# Swapping side chains on a nanobody against a DUF4242 protein

The target is a bacterial DUF4242 domain-containing protein: MPKYLIEREIPGAGKLTAEELRGISQQSCSVLNRLGPGIQWIQSYVTGDKVYCVYIAPNEALIRQHAEEGGFPANRISEVTAVIDPATAG

The starting binder is a 121-residue nanobody: EVQLVESGGGLVQPGGSLRLSCAASGFTFFVSYLSWVRQAPGKGLEWVATIEPLGVGTDYVDSVKGRFTISRDNAKKSLYLQMNSLRAEDTAVYYCAKVALIRGRLYIEYRGQGTLVTVSS

The two are predicted to dock like this:
Amino acid sequence: MPKYLIEREIPGAGKLTAEELRGISQQSCSVLNRLGPGIQWIQSYVTGDKVYCVYIAPNEALIRQHAEEGGFPANRISEVTAVIDPATAG
Amino acid sequence: EVQLVESGGGLVQPGGSLRLSCAASGFTFFVSYLSWVRQAPGKGLEWVATIEPLGVGTDYVDSVKGRFTISRDNAKKSLYLQMNSLRAEDTAVYYCAKVALIRGRLYIEYRGQGTLVTVSS
């Protein structure tokens, strides 16, 4: 299944409290449970005004449905074609 | 615990204006779909307006378009309904609601106790 990187513009994301982050996570998981096992949230990186999310899903449409039902922006959705790290160098 | 507390209702003459407020707590406000719904005396519940998360999009029942404006303040966790050019048919108890979008349809998850709006001469 393809891997996707989703960019979400959320002003002030870097100042969200642990309780708020838990609430967002619970909302995401609730939607994922409803959509079924074909879409998987891997992890997210919360920065100052943007959140970067990594998902595995069969297509972009399901990524957009999760975003819509969860109340999350999906400003850019990119299919991940490769993952590299220091081991790739040698 | 989810709480939704409406205020701003009252008696107003036809053609008048009111601004309803809703204070929310106990859930992640800025990612939530929110609606105003109303119930006229002896009638069923009628959807009035919905606002998308972060305030991006709004939608209204045809009978209130151009007269009512839904808005939200995510910092204050508050939802508003500005009602202008009020008519007798707008008389109802107005409820603030947290709604879920599921497969293109909105479902009420929680609503408050409501605030009464009476439009009468």

The site combines helical target residues, including Ile24, Gln27, Arg34 and the acidic pair Glu68 and Glu69, with the nonpolar loop residues Ile10, Leu16, Gly71, Phe72 and Pro73. The nanobody meets it with its three binding loops, CDR1, CDR2 and CDR3. Numbering runs sequentially along each chain and follows no antibody scheme.

Every structure and outcome here comes from computation rather than experiment. Each candidate is compared with the parent sequence, meaning the best design so far.

## 1. Pro53→Val, Leu101→Phe and Arg103→Gly

In the starting binder, Pro53 of CDR2 rests on the target's Gly71. In CDR3, Leu101 touches the target's Glu68, and Arg103 makes a backbone hydrogen bond to Glu69. In the variant with all three swaps, predicted recognition of the target is far poorer.

No reliable binding arrangement emerges, and the blame cannot be pinned on any one swap.

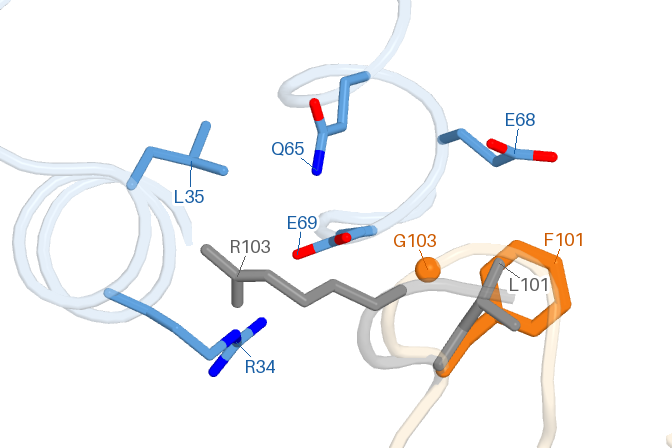
Leu101→Phe and Arg103→Gly, with old side chains in gray, new ones in orange, and target residues including Arg34, Glu68 and Glu69 in blue. These views use one predicted model apiece and draw its polar contacts as dashes; the text goes by what most predictions agree on, which may be fewer bonds.

## 2. Val31→Glu

Val31 in CDR1 lies against the target's Gly71 and Phe72. Taken alone, the glutamate variant is expected to bind far less tightly than the parent sequence.

The nanobody can no longer be placed with confidence. A charged group probably pays heavily for leaving water to sit on this nonpolar patch.

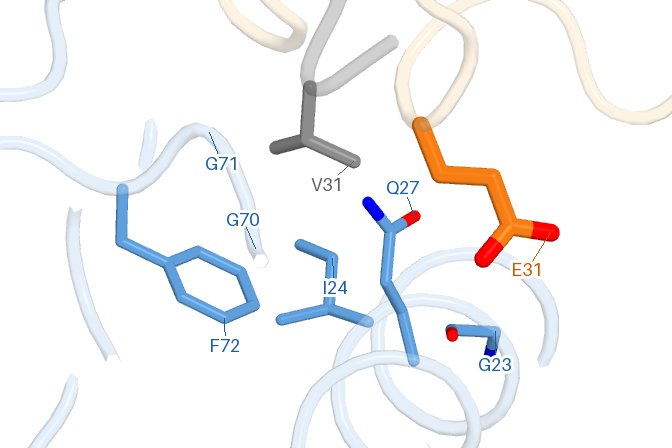
Val31→Glu beside target residues including Ile24, Gln27, Gly71 and Phe72.

## 3. Tyr33→Asn

Tyr33 in CDR1 leans on the target's Glu68 and hydrogen-bonds to its backbone. What asparagine does to predicted binding is weaken it sharply.

The binder's position is again uncertain. Asparagine can form hydrogen bonds, but it may be too short to reach the target from here.

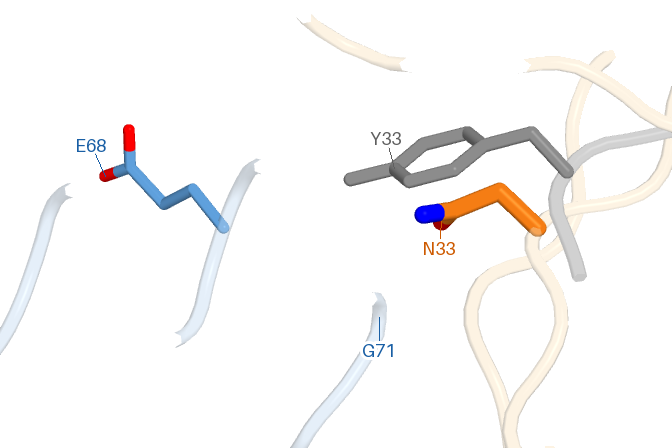
Tyr33→Asn near the target's Glu68 and Gly71.

## 4. Tyr33→Arg

The same tyrosine, with its hold on the target's Glu68, now becomes arginine. Following this swap, the binder is predicted to bind much more tightly, and it becomes the parent sequence.

Arg33 hydrogen-bonds to the target backbone at both Glu68 and Glu69. Meanwhile, the binder's Leu54 gains contact with Phe72, and its Val56 with Phe72 and Pro73. A long, positively charged hydrogen-bond donor plausibly suits this acidic helix end.

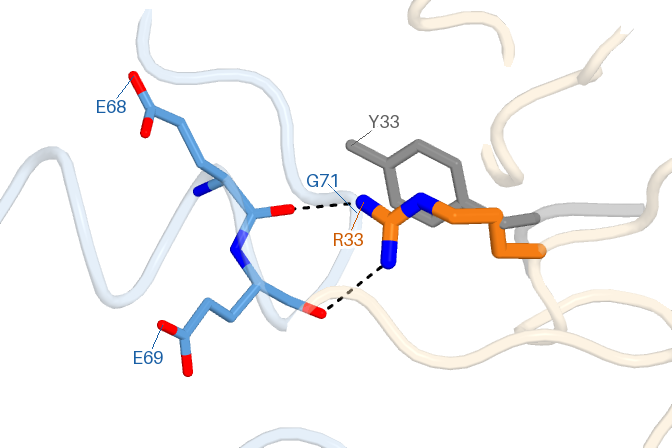
Tyr33→Arg with the target's Glu68, Glu69 and Gly71.

## 5. Arg33→Phe, Leu54→Phe and Val56→Gly

Arg33 holds the target backbone at Glu68 and Glu69, while Leu54 and Val56 in CDR2 share the target's Phe72 and Pro73. In the triple variant, modelled recognition is better, so all three swaps carry forward.

Phe33 lies across the target's Glu69, Gly70 and Gly71. Phe54 keeps the old leucine's partners and adds Ile10 and Ile24, while Gly56 makes no lasting contact. Elsewhere, the binder's Thr28 meets Gly23, its Val31 gains a backbone hydrogen bond to Gln27, and its Leu101 trades contact with Glu68 for a backbone bond to Arg34. Broader nonpolar coverage may outweigh the lost arginine bonds, though the credit belongs to the set.

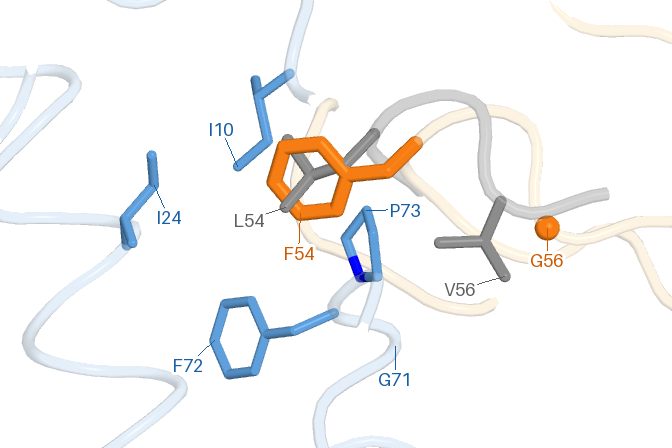
Leu54→Phe and Val56→Gly near the target's Ile10, Ile24, Phe72 and Pro73.

## 6. Phe30→Leu, Val31→Pro and Leu106→Tyr

Phe30 in CDR1 covers the target's Leu16, Glu20 and Ile24. Val31 now sits against the target's Ile24 and Gln27, and Leu106 in CDR3 has no steady partner. Taken together, these swaps are expected to bind the target about as tightly as the parent sequence, which stays in place.

Leu30 keeps only Glu20, Pro31 preserves the valine's contacts and backbone bond, and Tyr106 remains unengaged. The contacts do not explain why the losses at position 30 bring no net cost.

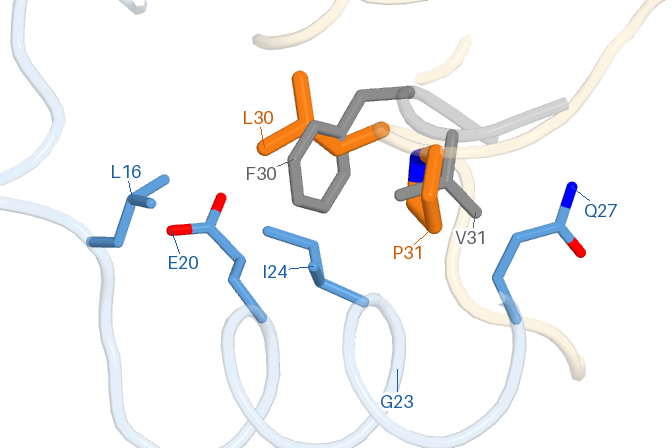
Val31→Pro and Phe30→Leu with the target's Leu16, Glu20, Ile24 and Gln27.

## 7. Phe54→Ile

Phe54 spans the target's Ile10, Ile24, Phe72 and Pro73. The computed effect of isoleucine is to weaken binding greatly.

Ile54 misses Ile24, and the binder's Leu101 loses both its bond to Arg34 and its contact with Glu69. Being hydrophobic seems insufficient here: the ring's reach probably helps seat the whole nanobody.

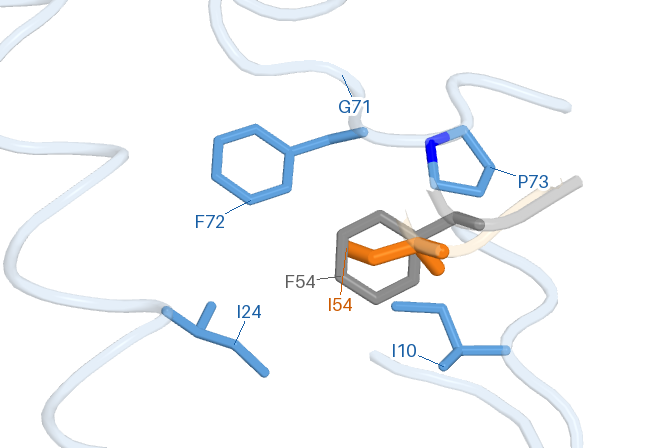
Phe54→Ile among the target's Ile10, Ile24, Phe72 and Pro73.

## 8. Ile102→Arg

Ile102 in CDR3 lies along the target's Arg34. Following the swap to arginine, the binder is predicted to bind less tightly.

Arg102 still touches Arg34, but this brings two positive charges close together. Repulsion is the likely cost.

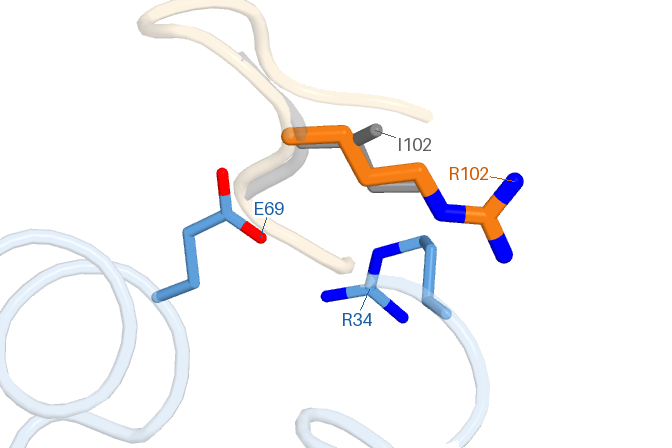
Ile102→Arg next to the target's Arg34 and Glu69.

## 9. Pro53→Met

Pro53 rests on the target's Gly71. In the methionine variant, predicted recognition is much poorer.

The nanobody docks differently, with Met53 against the target's Gly23, Ile24 and Gln27 and making a backbone hydrogen bond to Gln27. The long, flexible residue may be unable to stand in for proline's compact ring in the original arrangement.

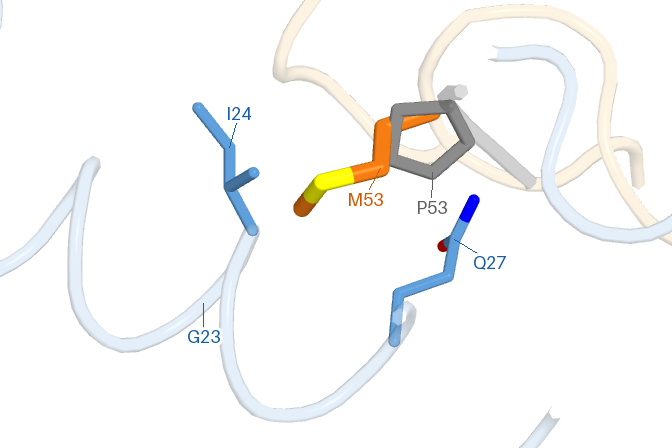
Pro53→Met near the target's Gly23, Ile24 and Gln27, with the old binder laid onto the new pose.

## 10. Val31→Leu, Phe33→Tyr and Leu101→Trp

Val31 touches the target's Ile24 and Gln27, Phe33 covers its Glu69 to Gly71 stretch, and Leu101 contacts its Glu69 and bonds to Arg34. With all three swaps, the variant is expected to bind far less tightly than the parent sequence.

Leu31 adds contact with the target's Gly23, which the binder's Thr28 loses. Tyr33 bonds to the Glu68 backbone but keeps only Gly71 of the earlier partners, and Trp101 exchanges the leucine's interactions for contact with Glu68. Three larger side chains may crowd the interface, but their effects cannot be separated here.

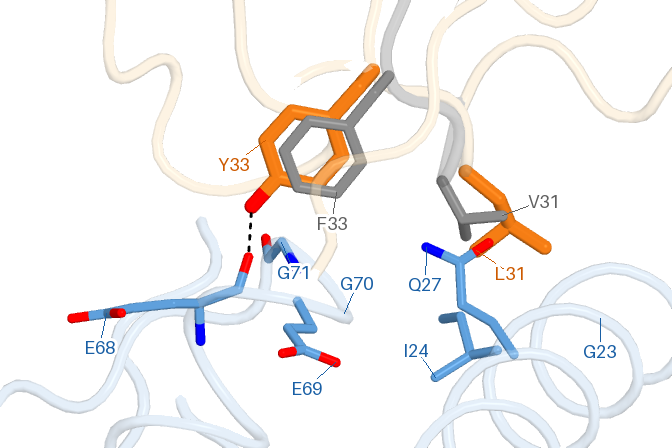
Val31→Leu and Phe33→Tyr with target residues including Gly23, Gln27, Glu68 and Gly71.

## 11. Pro53→Ala

This candidate puts a small side chain where Pro53 meets the target's Gly71. What alanine does to modelled binding is weaken it severely.

Ala53 still touches Gly71, and the binder's Phe54 now does too, so the contacts do not account for the drop. Since both smaller and larger replacements fare badly, proline's restraint on the CDR2 backbone may be what matters.

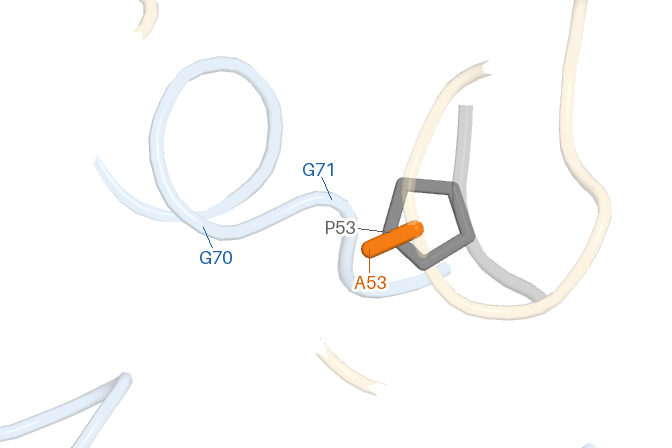
Pro53→Ala beside the target's Gly70 and Gly71.

## 12. Glu52→Arg

Glu52 in CDR2 has no consistent contact with the target. Following this charge reversal, the binder is predicted to bind more tightly, and it becomes the parent sequence.

Arg52 only grazes the target's Glu68, while the binder's Leu101 regains contact with that residue. The likely benefit is electrostatic, since replacing a negative charge with a positive one near an acidic patch can help without close contact.

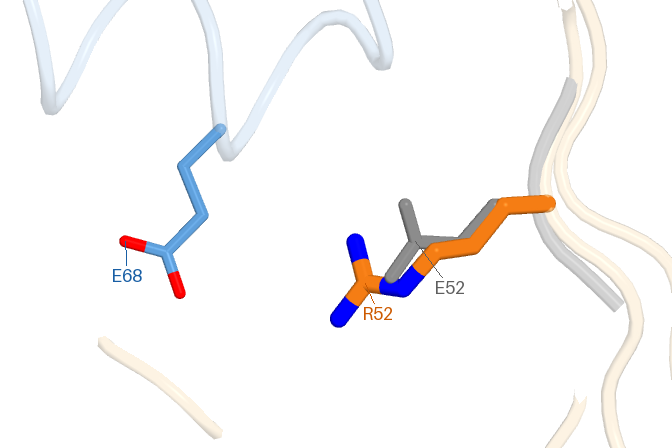
Glu52→Arg and the target's Glu68.

## 13. Arg103→His

Arg103 in CDR3 uses its backbone to hydrogen-bond to the target's Glu69. In the histidine variant, predicted recognition is essentially intact, and the parent sequence is retained.

His103 makes the same bond. Because the main chain supplies it, the side chain probably matters little.

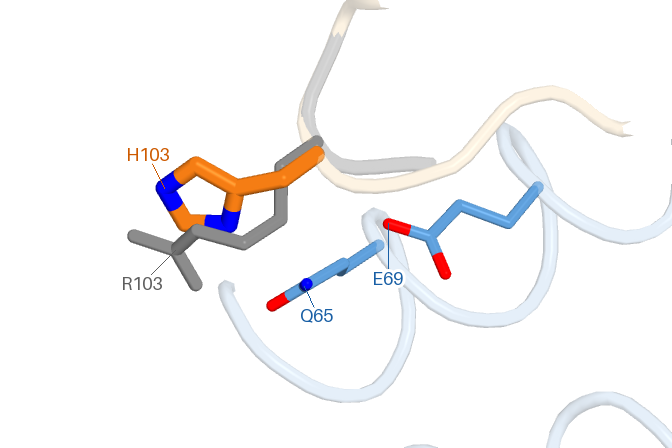
Arg103→His near the target's Gln65 and Glu69.

## 14. Val31→Leu

Val31 nestles against the target's Ile24 and Gln27, with a backbone bond to the latter. Taken alone, the leucine variant is expected to bind less tightly than the parent sequence.

Leu31 keeps the bond and Ile24, but otherwise shifts from Gln27 to Gly23. The binder's Thr28 loses Gly23, and its Leu101 loses Glu69. The extra length may nudge these loops out of position.

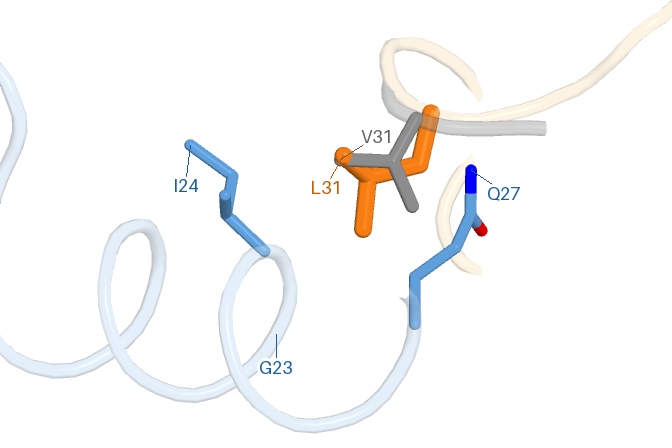
Val31→Leu with the target's Gly23, Ile24 and Gln27.

## 15. Arg103→Lys

Arg103, the backbone partner of the target's Glu69, becomes another positively charged residue. What lysine does to predicted binding is leave it about as it is, so the swap is not carried forward.

The bond persists, as it does with histidine, again suggesting that the main chain does the work.

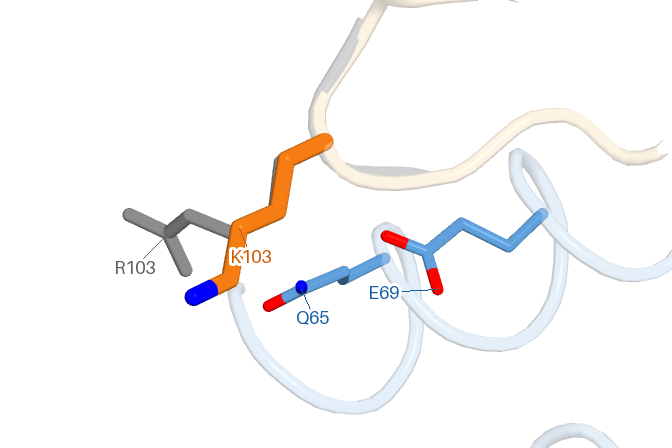
Arg103→Lys near the target's Gln65 and Glu69.

## 16. Val31→Pro

Proline alone now replaces Val31, which contacts the target's Ile24 and Gln27. Following this swap, the binder is predicted to bind far less tightly.

Pro31 keeps its contact and backbone bond with Gln27 but loses Ile24. In candidate 6, with companion swaps and an earlier parent sequence, proline keeps Ile24 and predicted binding holds up. Its cost therefore seems to depend on context, perhaps on whether that contact survives.

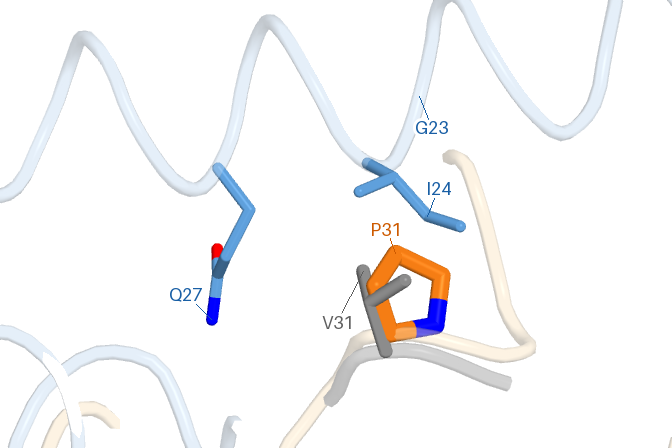
Val31→Pro with the target's Gly23, Ile24 and Gln27.

## What this target wants

The best design is candidate 12, which is predicted to bind far better than the start. It carries Tyr33→Phe, Glu52→Arg, Leu54→Phe and Val56→Gly: EVQLVESGGGLVQPGGSLRLSCAASGFTFFVSFLSWVRQAPGKGLEWVATIRPFGGGTDYVDSVKGRFTISRDNAKKSLYLQMNSLRAEDTAVYYCAKVALIRGRLYIEYRGQGTLVTVSS

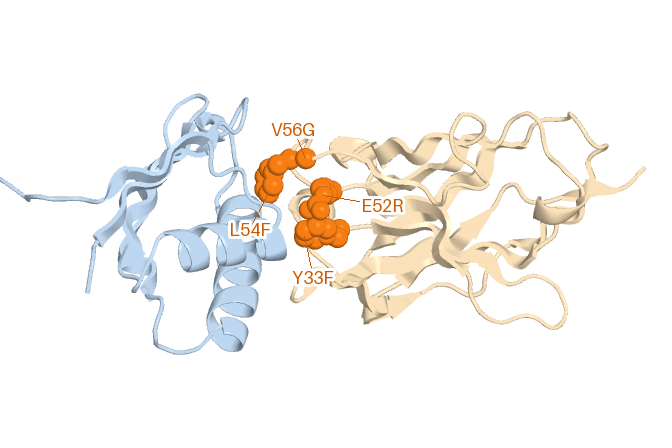
The final complex, with the target in pale blue, the binder in pale orange and side chains that differ from the start as orange spheres.

The predictions favor a largely nonpolar binding face. Phenylalanine at binder position 54 bridges the target's Ile10, Ile24, Phe72 and Pro73. Position 33 appears to need reach: arginine beats tyrosine, and phenylalanine serves in the best combination. Proline is preferred at 53, over the target's Gly71, and compact valine at 31, against its Ile24 and Gln27. The binder's Thr28 and Phe30 extend this surface.

Around the target's charged residues, the predictions favor arginine over glutamate at binder position 52, near Glu68, and uncharged isoleucine at 102, beside Arg34. The binder's Leu101 lies against the acidic pair, while position 103 bonds through its backbone and accepts arginine, histidine or lysine.

They disfavor replacing the binder's Pro53, shrinking its Phe54 to isoleucine, putting short asparagine at 33, or placing a positive charge at 102. At 31, glutamate, leucine and proline each weaken predicted binding as single swaps.